# Reading a minibinder's interface with an N-acetyltransferase

A tyrosine stands on a helix of the target, an N-acetyltransferase from Eubacteriales, surrounded by hydrophobic side chains of a 71-residue minibinder. Every structure and outcome here comes from computation, with no affinity measured.

Target: MICLRAVDERNWRAVTKLKVSEEQEHHVSSSMGILARAYAYHNHRGTVKAIYHYDILVGLLMYRDCDEINSFVLDQLMIDVNNQRNGYGREAVKQVINLMKEDSKYPRITLCYIEGDAIAKYLYTSLGFYHTGEVDEDEIIMAYDFS

Starting binder: MSEADKEFWKEFFARQGGPSHFESEEEFEEMLDSLKEIIENSEDPELKELAAESYEIAKRELRRPRPYRRR

Predicted starting complex, target first:
């Protein structure tokens, strides 16, 4: 059972110990970096959620608003290397999609992944995200439209 | 944990889930000053590192026209 929980003074140090593999570090921000981004974006509803399977911390995600493109942004997602390939990222993103549907501020979710990140490409494609055709340097853009 | 550290986390949490708004130059500079205070004065080396990274992200990204960038 995947549960999204707040990051707070009691769990944030444990969150900073989440790691992906060394190979994935080219495509995925560190957990410390994700927390830092959420704070930097706090006036844009930068929000972190710790991902738990039951009471076990398994990952971290961040999302925010972007008025410039009239969209929610799923800014970051990471699953700890020792907990990958269990469907936790997929379930966490499904829950974020539902939160954003209920929020209703924007008609879509936008995200990017780093070119070459086949895991991210497969994951988001399987959830109904489509490639917009936009690319920003090495960042490949995908979107999910609420219907 | 120091009182400054506690206030930082209260502010972090108080903003999650709230409405977004246009960030004025004054608000941006106030955020940077708050981060500098943690960088300079916190007794917690990990919180200082978090604040330093947040400061650099804010300077790099929040006055730029690239809405998709994730790093």
């Amino acid at each position: 059972m995947i549960c999204l929980r707040a990051v707070d003074e009691r769990n944030w140090r444990a969150v900073t110990k989440l790691k992906v593999s060394e190979e994935q570090e080219h495509h995925v921000s560190s957990s410390m970096g994700i927390l830092a981004r959420a704070y930097a974006y706090h006036n844009h509803r930068g929000t972190v959620k710790a991902i738990y399977h039951y009471d076990i911390l398994v990952g971290l995600l961040m999302y925010r608003d972007c008025d410039e493109i009239n969209s929610f942004v799923l800014d970051q997602l990471m699953i700890d290397v020792n907990n990958q390939r269990n469907g936790y990222g997929r379930e966490a993103v499904k829950q974020v999609i539902n939160l954003m549907k209920e929020d209703s501020k924007y008609p879509r979710i936008t995200l990017c992944y780093i070119e070459g990140d086949a895991i991210a490409k497969y994951l988001y494609t399987s959830l109904g995200f489509y490639h917009t055709g936009e690319v920003d340097e090495d960042e490949i853009i995908m979107a999910y439209d609420f219907s | 944990m120091s009182e400054a550290d506690k206030e930082f986390w209260k502010e972090f949490f108080a903003r999650q889930g709230g409405p977004s708004h246009f960030e004025s130059e004054e608000e941006f500079e106030e955020m940077l000053d708050s981060l500098k205070e943690i960088i300079e004065n916190s007794e917690d080396p990990e919180l200082k590192e978090l604040a330093a990274e947040s400061y650099e992200i804010a300077k790099r990204e929040l006055r730029r026209p690239r809405p998709y960038r994730r790093r």

The binder has three helices and an arginine-rich tail. Mutations always refer to the binder, and each mutant is made from and compared with the incumbent, the best design so far.

## Q16L/I57L

How does Q16L/I57L alter the interaction?

Result: The predicted interaction is greatly diminished. In the incumbent, Q16 in helix 1 rests on target T47, and I57 in helix 3 covers target A36, R37 and A40. The mutant has no reliable placement, and neither mutation can be singled out.

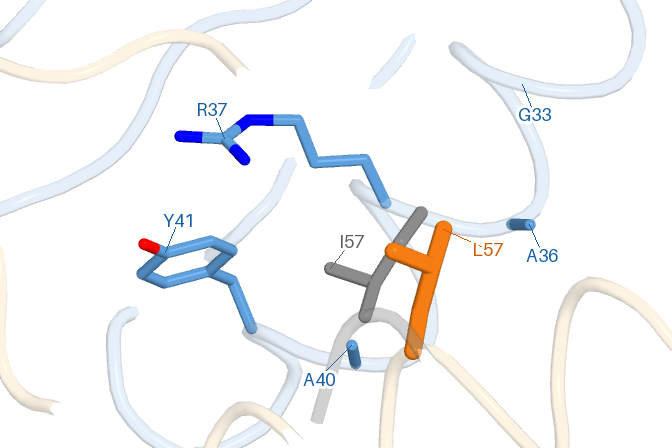
I57L near target A36, R37 and A40, with the old side chain gray, the new orange and target residues blue. Here and below, any dashes link polar atoms that lie close in one sampled model; the text goes by what most predictions agree on, which may be fewer bonds.

## R15N/E61D

Is R15N/E61D a gain, loss or wash?

Result: A large predicted loss. R15 in helix 1 hydrogen-bonds to target H42 and N43, while E61 in helix 3 makes a salt bridge to target R37 and a hydrogen bond to Y41. Both replacements shorten the reach, but the mutant's position is too uncertain to show what breaks.

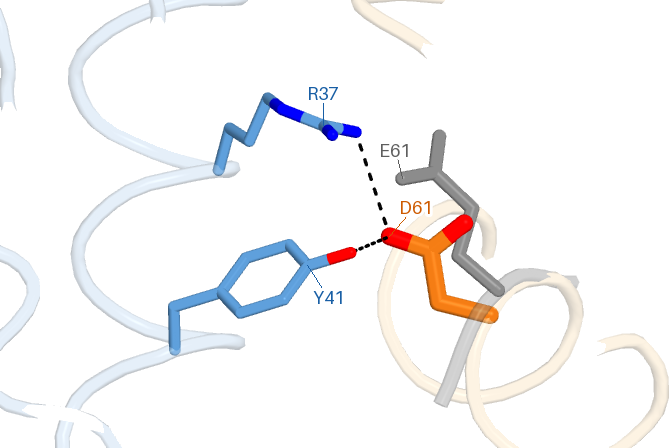
E61D beside target R37 and Y41.

## L62D

Is L62D an upgrade?

Result: No, a steep predicted downgrade. Leucine in helix 3 lies against target A40 and Y41, whereas aspartate finds no lasting partner. A charge probably suits this nonpolar contact poorly.

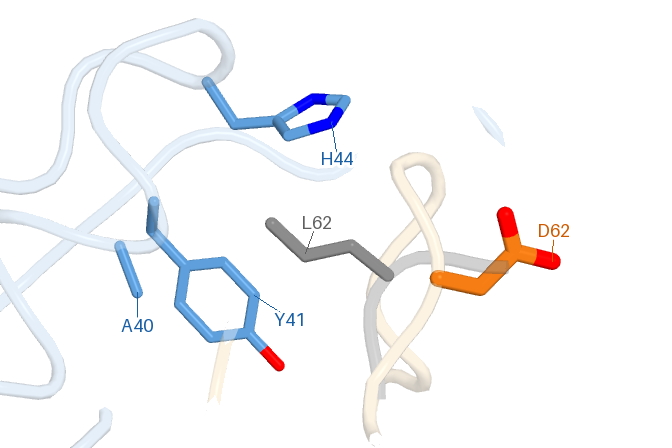
L62D near target A40, Y41 and H44.

## Y68W

How does Y68W compare with the incumbent?

Result: It is expected to underperform badly. The tail's tyrosine nestles among target I69, T110, E134 and I141, hydrogen-bonding to E134. Tryptophan keeps I141 but shifts toward C112 and D136 and loses that bond, suggesting the larger ring fits poorly.

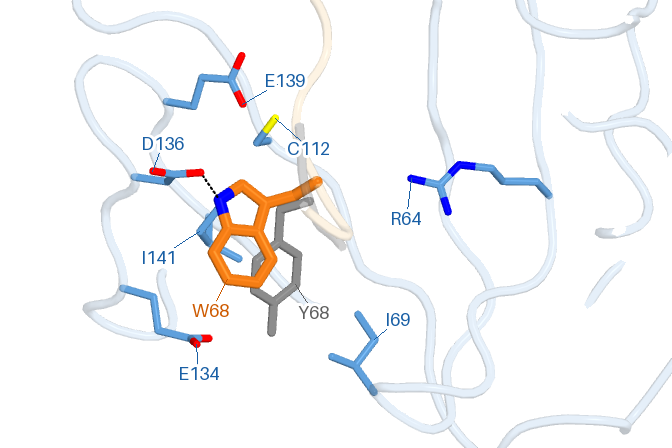
Y68W among target I69, C112, E134, D136 and I141.

## R15G/Y68F

What does R15G/Y68F do to binding?

Result: It sharply erodes predicted binding. Glycine gives up the hydrogen bonds to target H42 and N43. Phenylalanine still meets target I69, T110 and I141 but lacks the hydroxyl that bonds to E134. This mutant alone cannot separate the two effects.

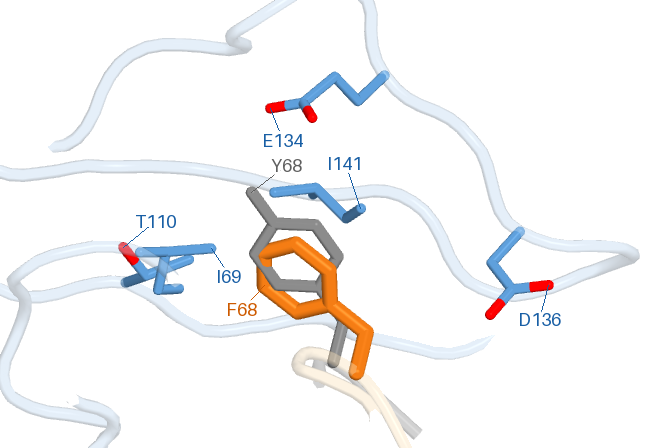
Y68F among target I69, T110, E134 and I141.

## D44S/E61Y

How does D44S/E61Y change the interaction?

Result: The modelled interaction is much weaker, with no dependable binding arrangement. The mutations remove the charges that pair the binder's loop residue D44 with target R13, and its E61 with target R37. Either loss could matter, as could tyrosine's bulk.

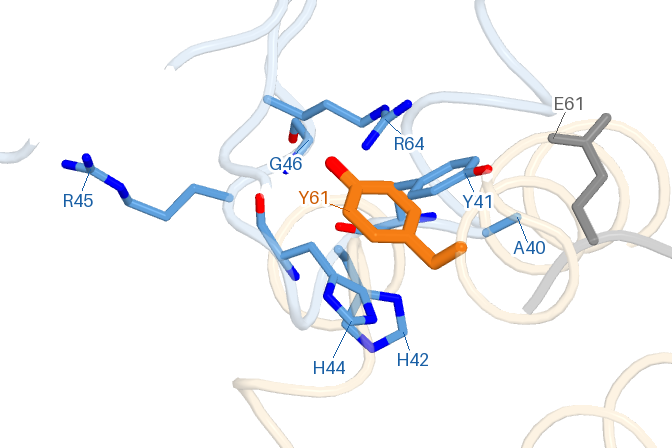
E61Y near target Y41 and R64, with the mutant laid onto the earlier design's pose.

## E11I

Gain, loss or wash for E11I?

Result: A predicted gain, making this the incumbent. Glutamate in helix 1 only grazes target Y39, while isoleucine settles against both Y39 and H42. Nonpolar contact with these rings plausibly outweighs losses elsewhere, including the bond from binder R15 to target H42.

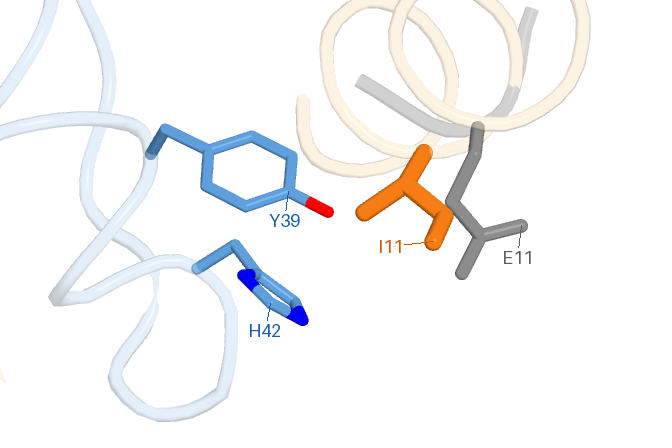
E11I beside target Y39 and H42.

## H21N

Does H21N count as an upgrade?

Result: No, a predicted downgrade. This loop position keeps its backbone hydrogen bond to target N43, but asparagine loses histidine's snug contact with that residue. Binder S20 also loosens from target H44 and D65, so the ring may help seat the loop.

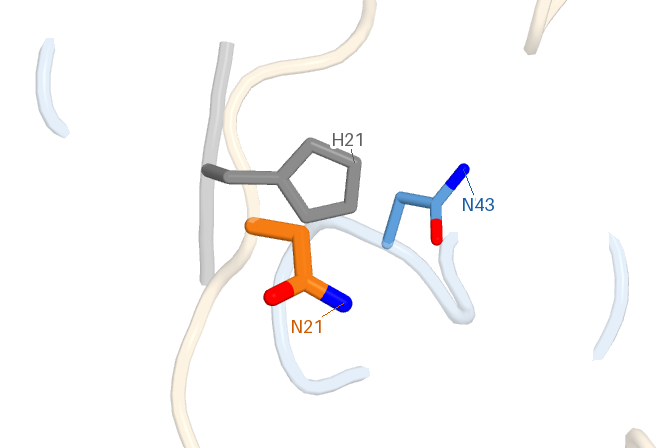
H21N beside target N43.

## F8Y/R70F

How does F8Y/R70F fare against the incumbent?

Result: It is predicted to fall far behind. F8 in helix 1 leans on target Y39, and R70 in the tail hydrogen-bonds to target Q76 and the backbone of C112. Phenylalanine cannot make those side-chain bonds, but the mutant has no trustworthy pose to assign blame from.

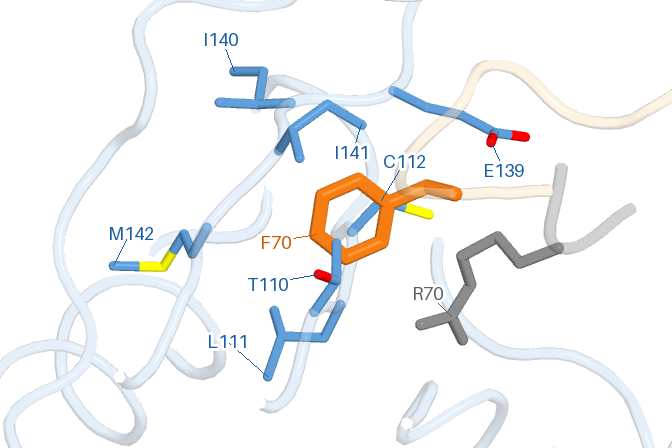
R70F near target C112, E139 and I141, with the mutant laid onto the earlier design's pose.

## W9Y/L62I

How does W9Y/L62I affect binding?

Result: It erodes predicted binding. Tyrosine in helix 1 keeps tryptophan's contact with target W12, adds E9, and hydrogen-bonds to W12 and R13. Isoleucine keeps target Y41 and adds A40. These local gains do not explain the outcome, though binder I11 losing target H42 and binder F12 losing target V48 may contribute.

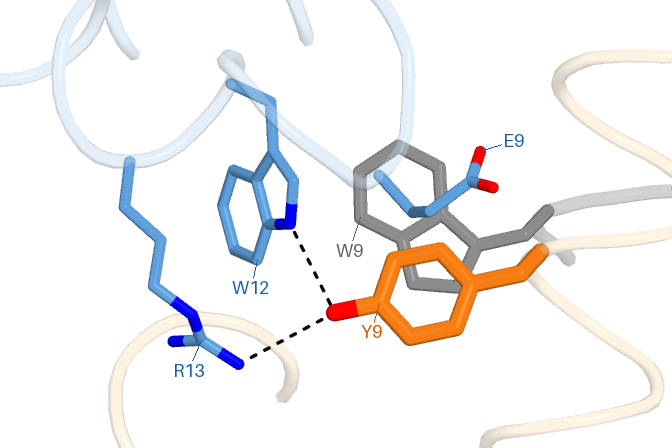
W9Y beside target E9, W12 and R13.

## S54W

How does S54W alter the interaction?

Result: The predicted interaction is severely diminished. Serine in helix 3 fits against target A36 and Y39, hydrogen-bonding to the backbone of A36 and A40. The mutant cannot be placed reliably, probably because tryptophan is too large for this close approach between helices.

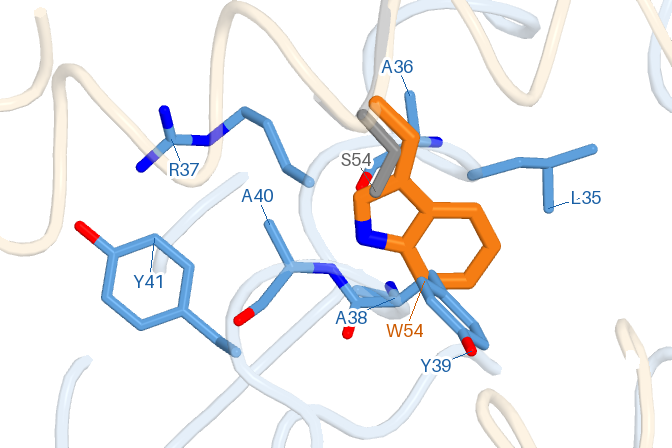
S54W near target A36, Y39 and A40, with the mutant laid onto the earlier design's pose.

## F8Y

Is F8Y alone a gain, loss or wash?

Result: A large predicted loss. Phenylalanine touches target Y39, but tyrosine holds no consistent target contact. The added hydroxyl may be costly in these hydrophobic surroundings, and could be enough to explain the F8Y/R70F outcome.

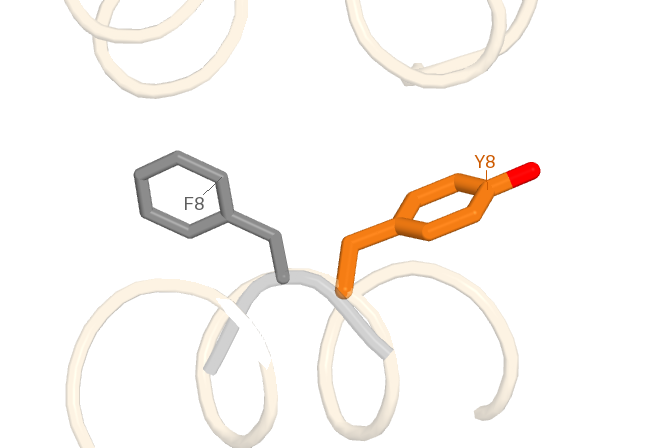
F8Y, with the old binder laid onto the new pose and no target residue near enough to draw.

## R15G

Is R15G alone an upgrade?

Result: Yes, a predicted upgrade and the new incumbent. Arginine by now merely rests on target H42, and glycine just brushes H42, R45 and G46. Removing bulk may let the binder settle, since its W9 gains target D8 and E9 and its L47 regains target W12. This casts suspicion on Y68F in the earlier pair, although that mutant lacked I11.

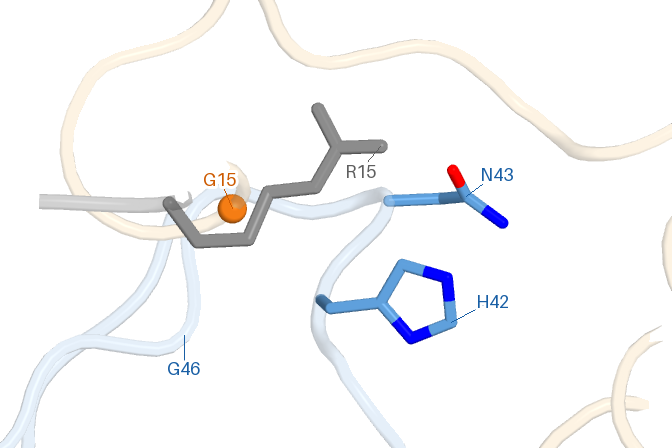
R15G near target H42, N43 and G46.

## M31V

How does M31V measure up to the incumbent?

Result: It is expected to do far worse. Methionine in helix 2 spans target Y39 and H42, while the shorter valine reaches only H42. Binder S20 also loses target H44 and D65, and a new hydrogen bond from binder S34 to target Y39 apparently cannot compensate.

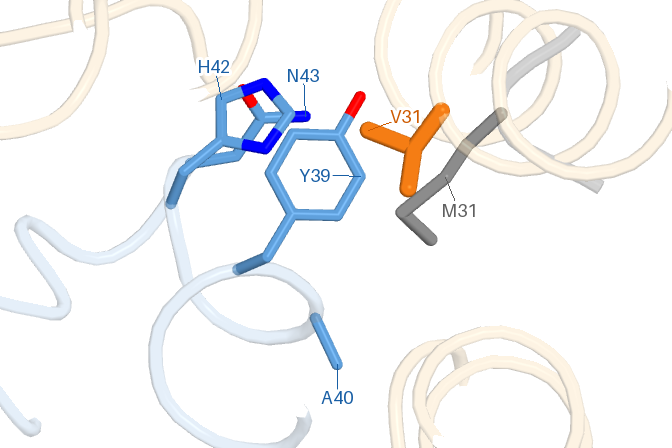
M31V beside target Y39 and H42.

## H21K

What does H21K do to binding?

Result: It greatly weakens predicted binding. Lysine retains both the backbone bond and the close contact with target N43, so local contacts offer little explanation. Binder S20 and E23 both lose target H44, suggesting a disturbed loop, as with H21N.

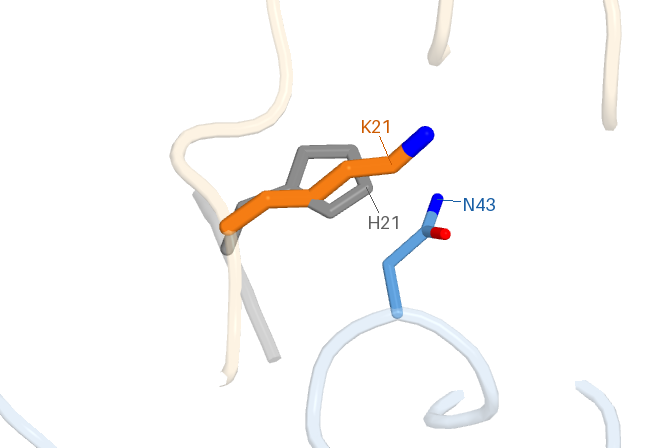
H21K beside target N43.

## Q16P

How does Q16P change the interaction?

Result: The modelled interaction is much diminished. Glutamine's contact with target T47 disappears, proline finds no stable replacement, and binder S20 loses target H44 and D65. Lacking a backbone NH, proline may distort helix 1 and the following loop.

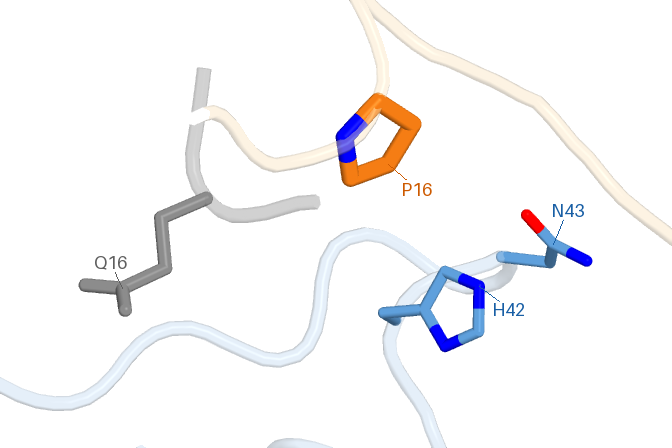
Q16P near target H42 and N43, with the old binder laid onto the new pose.

## F13L/E53L

Gain, loss or wash for F13L/E53L?

Result: A predicted gain, and both mutations join the incumbent. In helix 1, L13 meets target D8, where F13 had no steady partner by this stage. In helix 3, E53 only skims target M32, G33 and A36, whereas L53 presses against M32 and A36. Leucine suits that nonpolar patch, but neither mutation is tested alone.

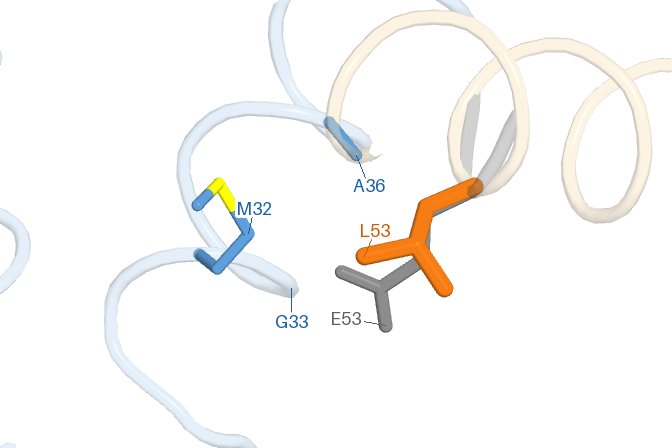
E53L beside target M32, G33 and A36.

## Q16F/Y68H

Is Q16F/Y68H an upgrade?

Result: No, a severe predicted downgrade, with no credible pose. It replaces the glutamine on target T47 and the tyrosine that covers target I69, T110 and I141 and bonds to E134. Either change could be responsible.

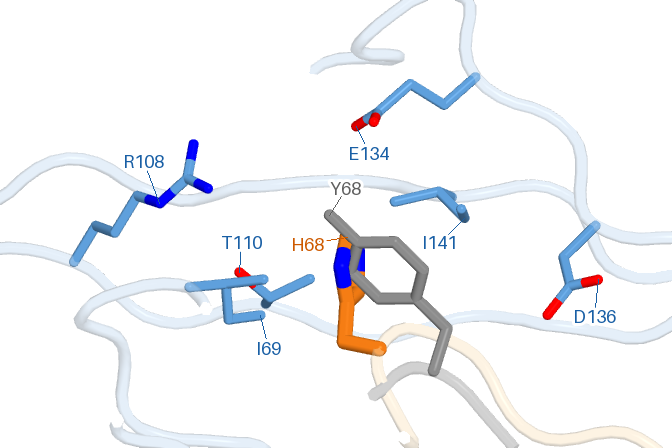
Y68H among target I69, T110, E134 and I141.

## Q16P with L13 and L53

How does Q16P compare with the present incumbent?

Result: It is predicted to underperform by a wide margin. Proline touches target R45 in place of T47, while binder F12 loses target L35 and A38. This again suggests a displaced helix 1.

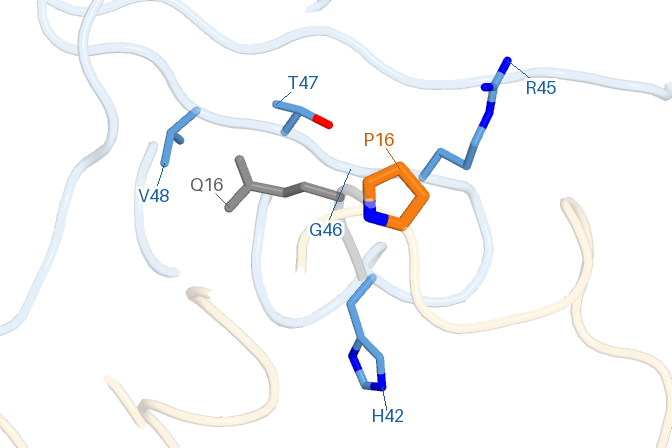
Q16P near target R45, T47 and V48.

## The final design

The best design carries E11I/F13L/R15G/E53L. It ranks far above the start in the predictions, and its interface is modelled confidently.

Final binder: MSEADKEFWKIFLAGQGGPSHFESEEEFEEMLDSLKEIIENSEDPELKELAALSYEIAKRELRRPRPYRRR

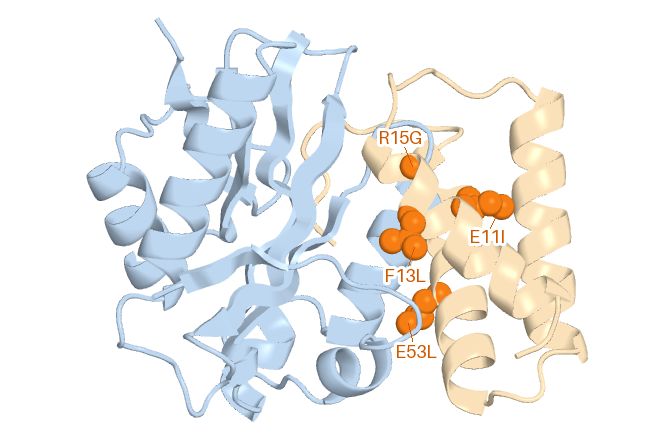
The final complex, with target pale blue, binder pale orange and side chains that differ from the start as orange spheres.

## What this target wants

The predictions favor hydrophobic cover around target Y39 and H42, supplied by binder F8, I11, F12, M31 and L35. Helix 3 extends that cover with L50 and L53 on target M32 and A36, I57 on A36 and A40, and L62 on Y41. Small residues suit binder positions 15 and 54: glycine at the first, hydrogen-bonding serine at the second.

They also favor keeping binder Q16 on target T47, binder H21 on target N43, and the tail's Y68 bonded to target E134. Binder D44, E46 and E61 pair with target R13 and R37, and the tail's arginines meet target D136, E137 and D138, though no mutant isolates these salt bridges.

On the binder, the predictions argue against a hydroxyl at position 8, proline at 16, asparagine or lysine at 21, a short side chain at 31, tryptophan at 54 or 68, and a negative charge at 62.